The target is a MurR/RpiR family transcriptional regulator from Shinella, possibly a single domain of the protein.

Target sequence: MEQPRDLAALKSAIASRLIALSDHHHRIARVAFERPEVIAFGTASSVAALFAVSPSTVIRLTKALGFVRFRDFRTLFREHLRRAAAGRRAIL

Starting binder sequence: MNKLTKEQKERLARLYKVAEKEFPKDTIKIIKVYFKNAIKAILEGEVPAEDMIAELGYFLSVRIKEANS

Structure prediction before any mutation:
Amino acid sequence: MEQPRDLAALKSAIASRLIALSDHHHRIARVAFERPEVIAFGTASSVAALFAVSPSTVIRLTKALGFVRFRDFRTLFREHLRRAAAGRRAIL
Amino acid sequence: MNKLTKEQKERLARLYKVAEKEFPKDTIKIIKVYFKNAIKAILEGEVPAEDMIAELGYFLSVRIKEANS
Repeated sequence: MEQPRDLAALKSAIASRLIALSDHHHRIARVAFERPEVIAFGTASSVAALFAVSPSTVIRLTKALGFVRFRDFRTLFREHLRRAAAGRRAIL
Repeated sequence: MNKLTKEQKERLARLYKVAEKEFPKDTIKIIKVYFKNAIKAILEGEVPAEDMIAELGYFLSVRIKEANS
């Protein structure tokens, strides 16, 4: 399965049930879409701690979503923030 | 190769100081982790320093605006 190209493609894949997610995985995905910084500036360990799950659970989510490594998953979220930043001046 | 210049370190420090002024202690604990991970990613060559600083700046600007709405 090809990894999603952007956050919109990822949301669409989940919504259309192309990717079946557990309750833990749905909870993590929902928060990640609402607060992309959680993934963009996270690690498998820091995300796991936030959701009270194992790092293995976070790694399984990234693979279920079509990413080879957590850093590939994280890059999607960083690119989203990077594009948003390029469209406006940083306050600082 | 992907080292932080003095100027880039100063910009990161200024971003963090702004966050400390704007957010409660529990939120700052989380933001500190974000900065730690971001610096590690820069030093490991995952992302250019300029891109990461822009991403952190944008994230903070959005969340500060929300807090002040």

All structures and changes in binding described here are computational predictions, not laboratory measurements.

## Mutant 1: Y34->R

The binder edit Y34->R is predicted to be severely damaging. In the parent sequence, Y34 projects from helix 2 and rests against target residues E37, V38 and F41. With arginine in its place, the binder cannot be positioned reliably, so no new contacts can be assigned. A flexible, charged chain is presumably a poor substitute for a flat ring on this partly hydrophobic surface, even with an acidic target residue nearby.

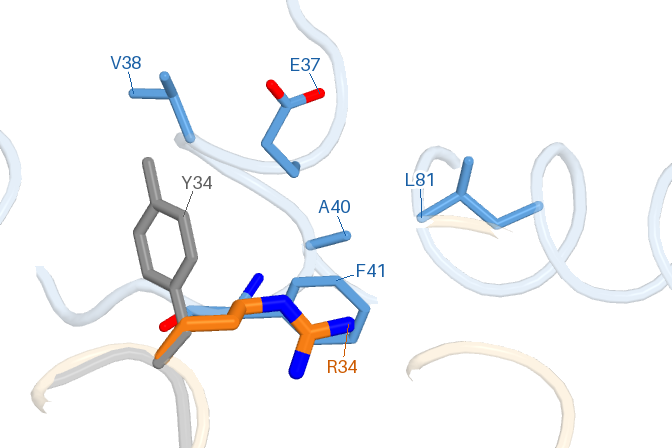
Y34->R laid onto the parent pose, with the old side chain in gray, the new one in orange and target residues E37, V38, A40, F41 and L81 in blue. In every panel, a dashed line is a polar contact in that particular model; the description keeps to bonds found in a majority of the models.

## Mutant 2: L56->I

L56->I, in binder helix 3, is predicted to be neutral. Both leucine and isoleucine lie against target F41, suggesting that this hydrophobic contact is insensitive to where the side chain branches. The parent sequence is retained.

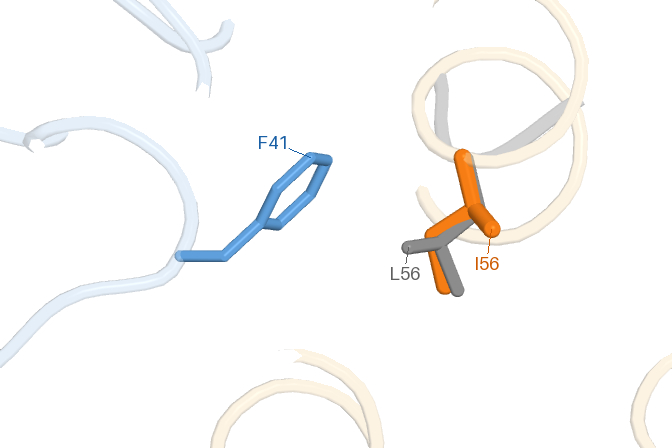
The L56->I edit beside target F41.

## Mutant 3: D51->R

The charge reversal D51->R in binder helix 3 is predicted to be tolerated, with essentially no change in rank. D51 lies against target R82 and forms a salt bridge with it. Arginine keeps the contact but puts two positive charges close together. The salt bridge therefore appears to contribute little, perhaps because these side chains can turn their charges toward solvent. D51 is kept.

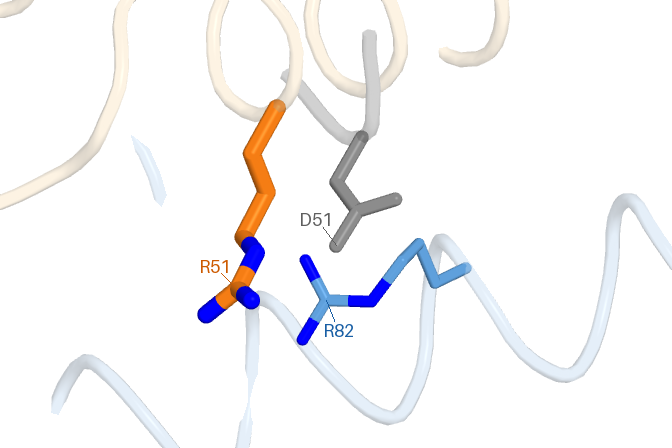
The D51->R edit beside target R82.

## Mutant 4: L56->F

With L56->F, the mutant ranks level with the parent sequence. Phenylalanine meets target F41 just as leucine does and acquires no further partner. Binder position 56 seems to accept hydrophobic side chains of several shapes without rewarding an aromatic ring, and leucine stays.

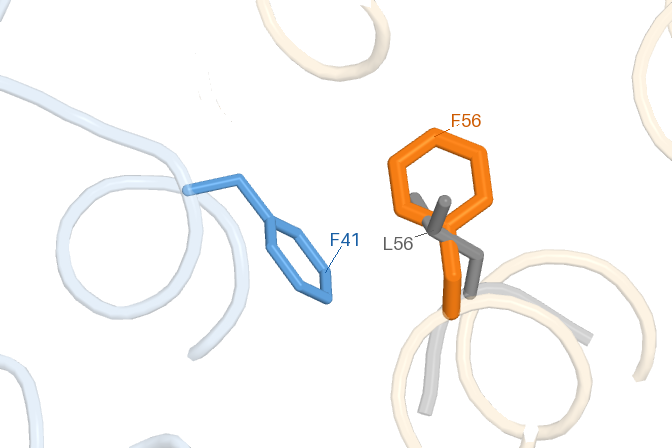
The L56->F edit beside target F41.

## Mutant 5: Y58->L

Y58->L, in binder helix 3, is predicted to stabilize the complex. The tyrosine lies along target L81, A84, A85 and R88, whereas the leucine contacts R82, A85 and A90 in a shifted pose. Binder N37 now reaches target G42 and T43 and forms a hydrogen bond with S46. Meanwhile, binder E46 loses its salt bridge to target R78, binder M52 leaves that same arginine, and binder E55 leaves target L81.

A wholly nonpolar side chain may suit this alanine-rich stretch better than one ending in a hydroxyl group, although so many contacts move that the gain cannot be traced to any one of them. This mutant becomes the parent sequence.

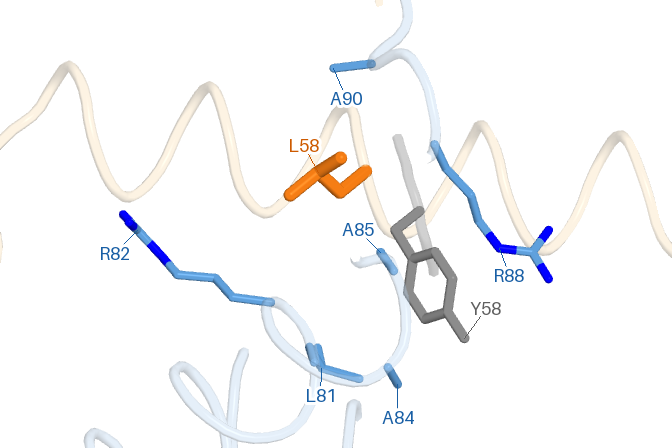
The Y58->L edit with target L81, R82, A84, A85, R88 and A90.

## Mutant 6: Y34->F

The conservative edit Y34->F is predicted to be strongly deleterious. In the current parent sequence, binder Y34 contacts target E37 and F41, but the mutant yields no dependable binding arrangement and is discarded. Since only the hydroxyl group is removed, an aromatic ring alone appears insufficient. No hydrogen bond from that hydroxyl to the target is identified, however, so the contacts leave the size of the loss unexplained.

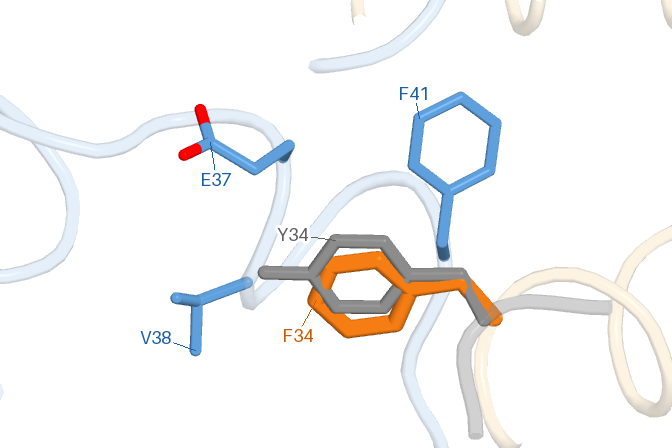
The Y34->F edit with target E37, V38 and F41.

## Mutant 7: E55->M

The mutant carrying E55->M in binder helix 3 ranks higher than the parent sequence. The glutamate contacts target F41, R78 and R82 and forms salt bridges with both arginines. Methionine gives up the charge pairing, keeps all three neighbors and adds target L81. Its flexible, nonpolar chain plausibly fits a site lined by F41, L81 and the aliphatic stems of the arginines better than a carboxylate does.

The pose shifts again. Binder Y34 regains target V38, binder E46 recovers its salt bridge to target R78, and binder L58 reaches target A84, while binder N37 releases target G42, T43 and S46. The edit is carried forward, so the parent sequence now contains both L58 and M55.

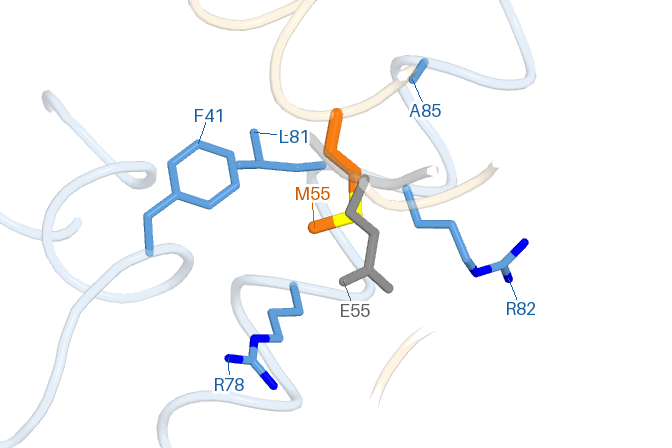
The E55->M edit with target F41, R78, L81, R82 and A85.

## Mutant 8: Y34->K

Y34->K is predicted to destabilize the complex substantially and is not adopted. Lysine still touches target E37 and F41 but misses V38, which the tyrosine covers. Elsewhere, binder R63 loses its hydrogen bond to the backbone of target E34, and a new contact between binder V18 and target L92 does not compensate. The narrow lysine chain probably cannot reproduce the fit of the tyrosine ring and its hydroxyl.

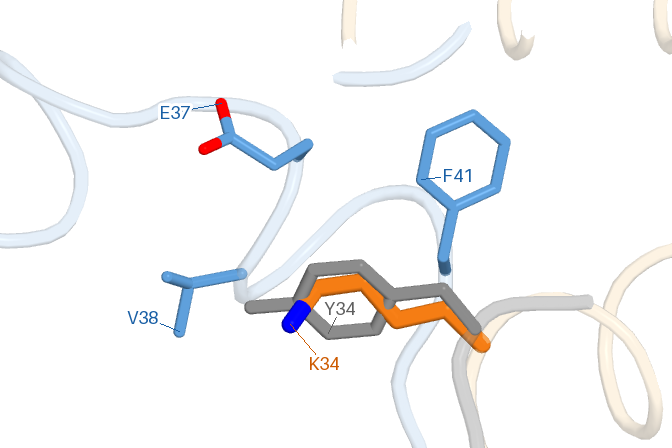
The Y34->K edit with target E37, V38 and F41.

## Mutant 9: R63->I

After the edit R63->I in binder helix 3, the design ranks far lower. The arginine donates a hydrogen bond to the backbone of target E34, forms a salt bridge with target E37, and lies against target R35 despite their shared charge. Isoleucine only grazes R35, and binder Y34 also slips off target V38. The likely cause is that a short, nonpolar side chain supplies neither the reach nor the polar groups for these interactions. R63 is retained.

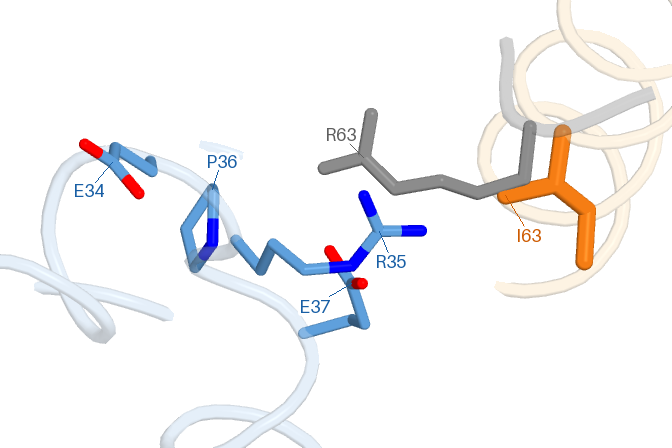
The R63->I edit with target E34, R35, P36 and E37.

## Mutant 10: L43->Q

L43->Q, in binder helix 2, is predicted to be neutral. Neither residue makes a persistent contact with the target, which is consistent with the lack of response to a more polar side chain. The parent sequence is unchanged.

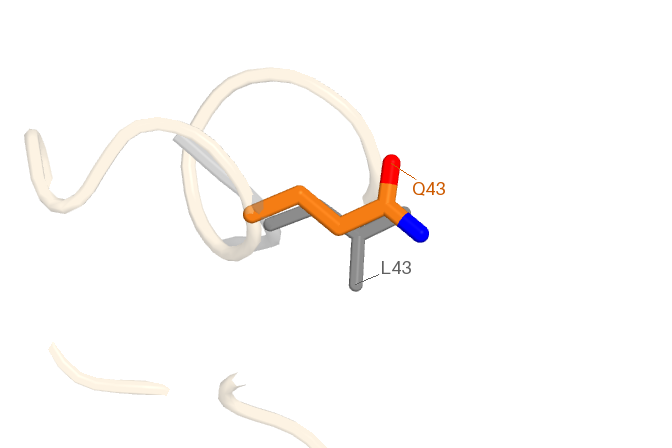
The L43->Q edit, with no target residue near enough to be shown.

## Mutant 11: D26->E

Rank is essentially unaffected by D26->E, also in binder helix 2. The edit preserves the negative charge and adds one methylene group at a position where neither side chain consistently engages the target. It is not carried forward.

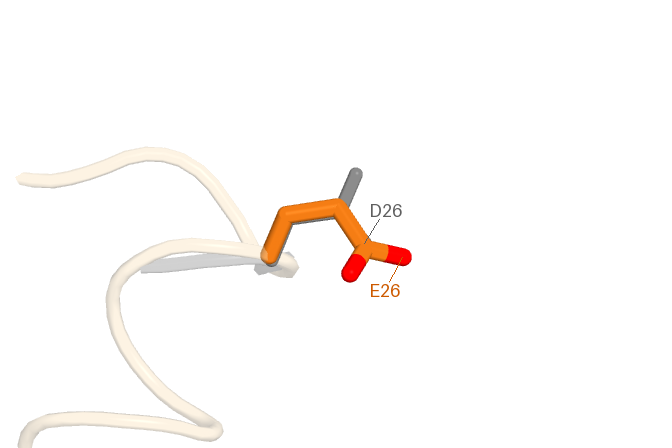
The D26->E edit, with no target residue within drawing range.

## Mutant 12: V62->I

The edit V62->I in binder helix 3 is predicted to be tolerated but brings no gain. Valine only brushes target R88, and the larger isoleucine has no lasting target contact. This position appears peripheral to the interface, and valine is kept.

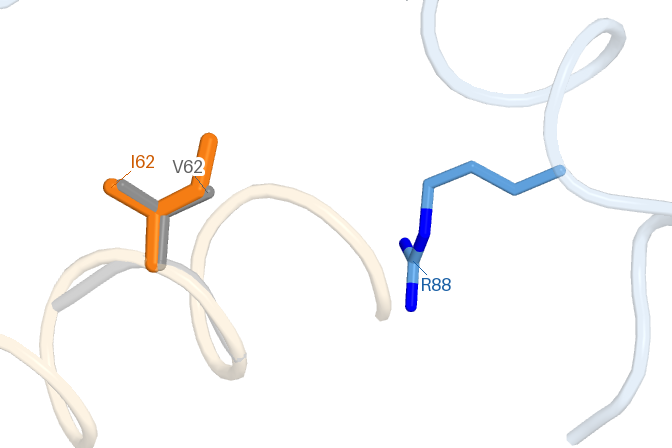
The V62->I edit near target R88.

## Mutant 13: M52->R

M52->R, in binder helix 3, is predicted to be highly damaging and is rejected. The methionine is one of several binder side chains gathered around target F41, and its replacement leaves the docking of the binder uncertain. Arginine would probably bring a charge into this hydrophobic cluster, close to the positive target R78. The contrast with D51->R, one residue earlier in the binder, suggests that the cost of a charge depends on whether it faces the cluster or its rim.

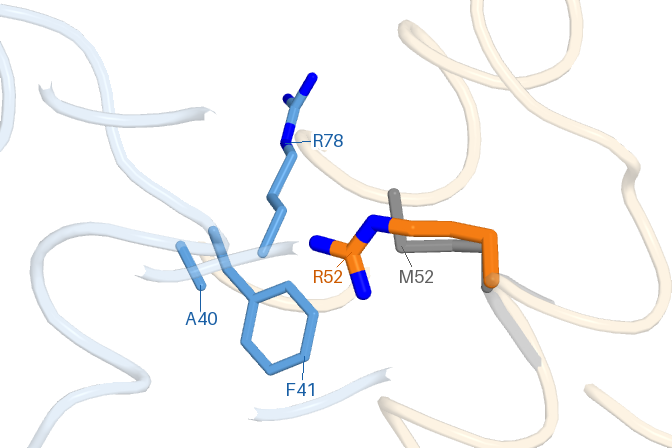
M52->R laid onto the parent pose, with target A40, F41 and R78.

## Mutant 14: Y34->L

Y34->L ranks far below the parent sequence. Of the tyrosine's target partners, leucine keeps F41 but loses E37 and V38, and a new contact between binder A38 and target F41 does not make up the difference. Together with the arginine, phenylalanine and lysine mutants, this suggests that binder position 34 needs the ring and hydroxyl in combination. Y34 remains in place.

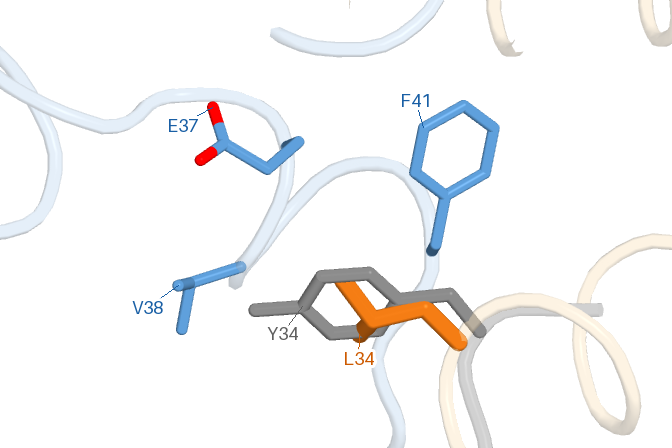
The Y34->L edit with target E37, V38 and F41.

## Mutant 15: L58->F

L58->F is predicted to be neutral. Binder L58 contacts target A84, A85 and R88, and phenylalanine keeps these while adding L81, the same set that tyrosine touches in the starting design. A ring is evidently accommodated, so the earlier gain from Y58->L may reflect removal of the hydroxyl more than reduced bulk. That inference is tentative because the two comparisons differ at binder position 55. Leucine is retained.

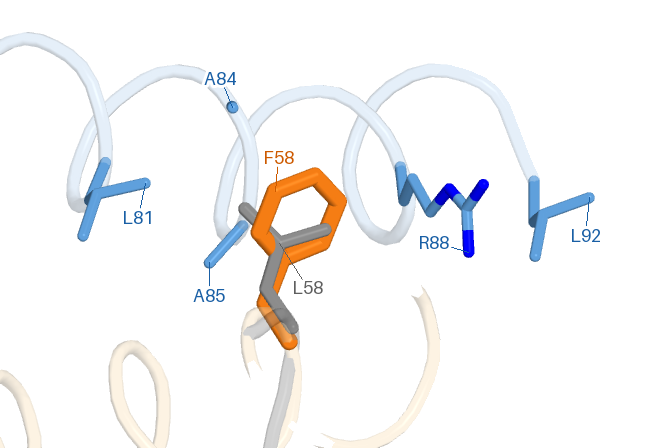
The L58->F edit with target L81, A84, A85, R88 and L92.

## Mutant 16: N37->M

In binder helix 2, N37->M is predicted to be deleterious. The asparagine forms a hydrogen bond with the backbone of target F41, whereas methionine simply rests against that residue. Binder A38 gains contact with F41 and binder D51 forms a salt bridge with target R82, but binder Y34 leaves target V38 and binder V47 leaves target R78. The backbone hydrogen bond may hold helix 2 in register in a way that extra nonpolar contact cannot. N37 is kept.

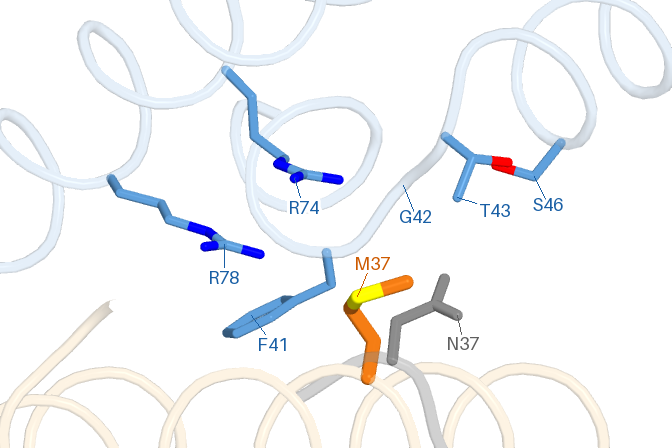
The N37->M edit with target F41, G42, T43, S46, R74 and R78.

## Mutant 17: R63->D

A large drop in rank follows R63->D. No reliable pose remains, so nothing can be seen to replace the arginine's interactions with target E34, R35 and E37. Aspartate might in principle pair with R35, but it is short, cannot donate the backbone hydrogen bond and would be expected to repel E37. As with isoleucine, the result points to a need for a long, positively charged donor, and the edit is discarded.

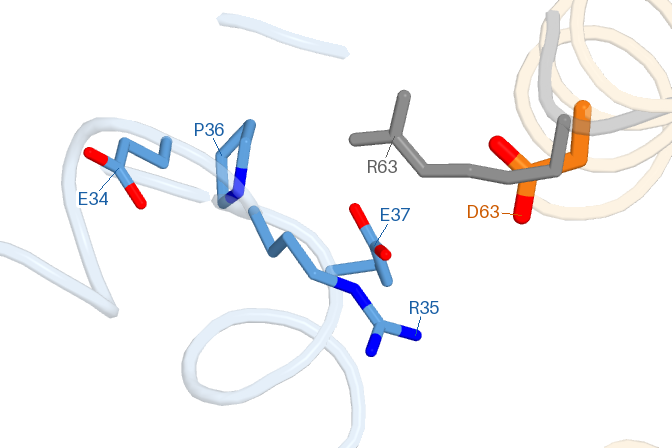
The R63->D edit with target E34, R35, P36 and E37.

## Final design and interface preferences

The best design is mutant 7, which combines Y58->L and E55->M. It ranks far higher than the starting design, and its interface is predicted with confidence.

Final binder sequence: MNKLTKEQKERLARLYKVAEKEFPKDTIKIIKVYFKNAIKAILEGEVPAEDMIAMLGLFLSVRIKEANS

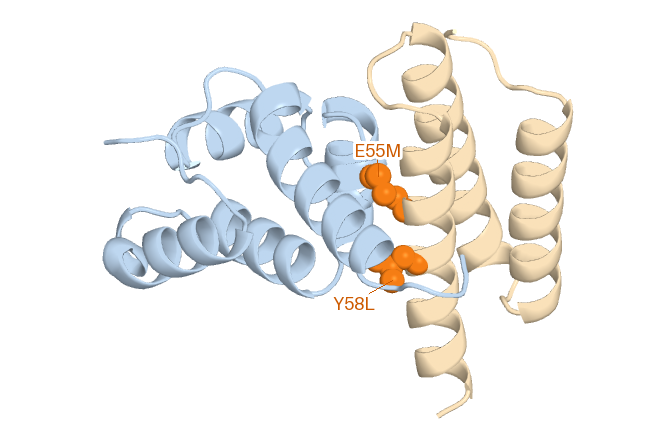
The final complex, with the target in pale blue, the binder in pale orange and the side chains that differ from the start as orange spheres.

The predictions favor a hydrophobic cluster around target F41, formed by binder Y34, M52, M55, L56 and F59. Tyrosine is preferred over every alternative tried at position 34, methionine over arginine at 52, and methionine over glutamate at 55, where it also reaches target L81. Position 56 accepts leucine, isoleucine or phenylalanine. Position 58, facing target A84, A85 and R88, is served equally well by leucine or phenylalanine.

The favored polar anchors are binder N37, bonded to the backbone of target F41, and binder R63, which engages the backbone of target E34 and the charge of target E37. The final model also has salt bridges from binder E46 to target R74 and R78 and from binder E66 to target R35, but these positions, like F59, are untested. Binder positions 26, 43, 51 and 62 are indifferent to the edits tried. The predictions argue against replacing Y34, placing charge in the F41 cluster, or trading the hydrogen-bonding side chains at 37 and 63 for nonpolar ones or, at 63, an acidic one.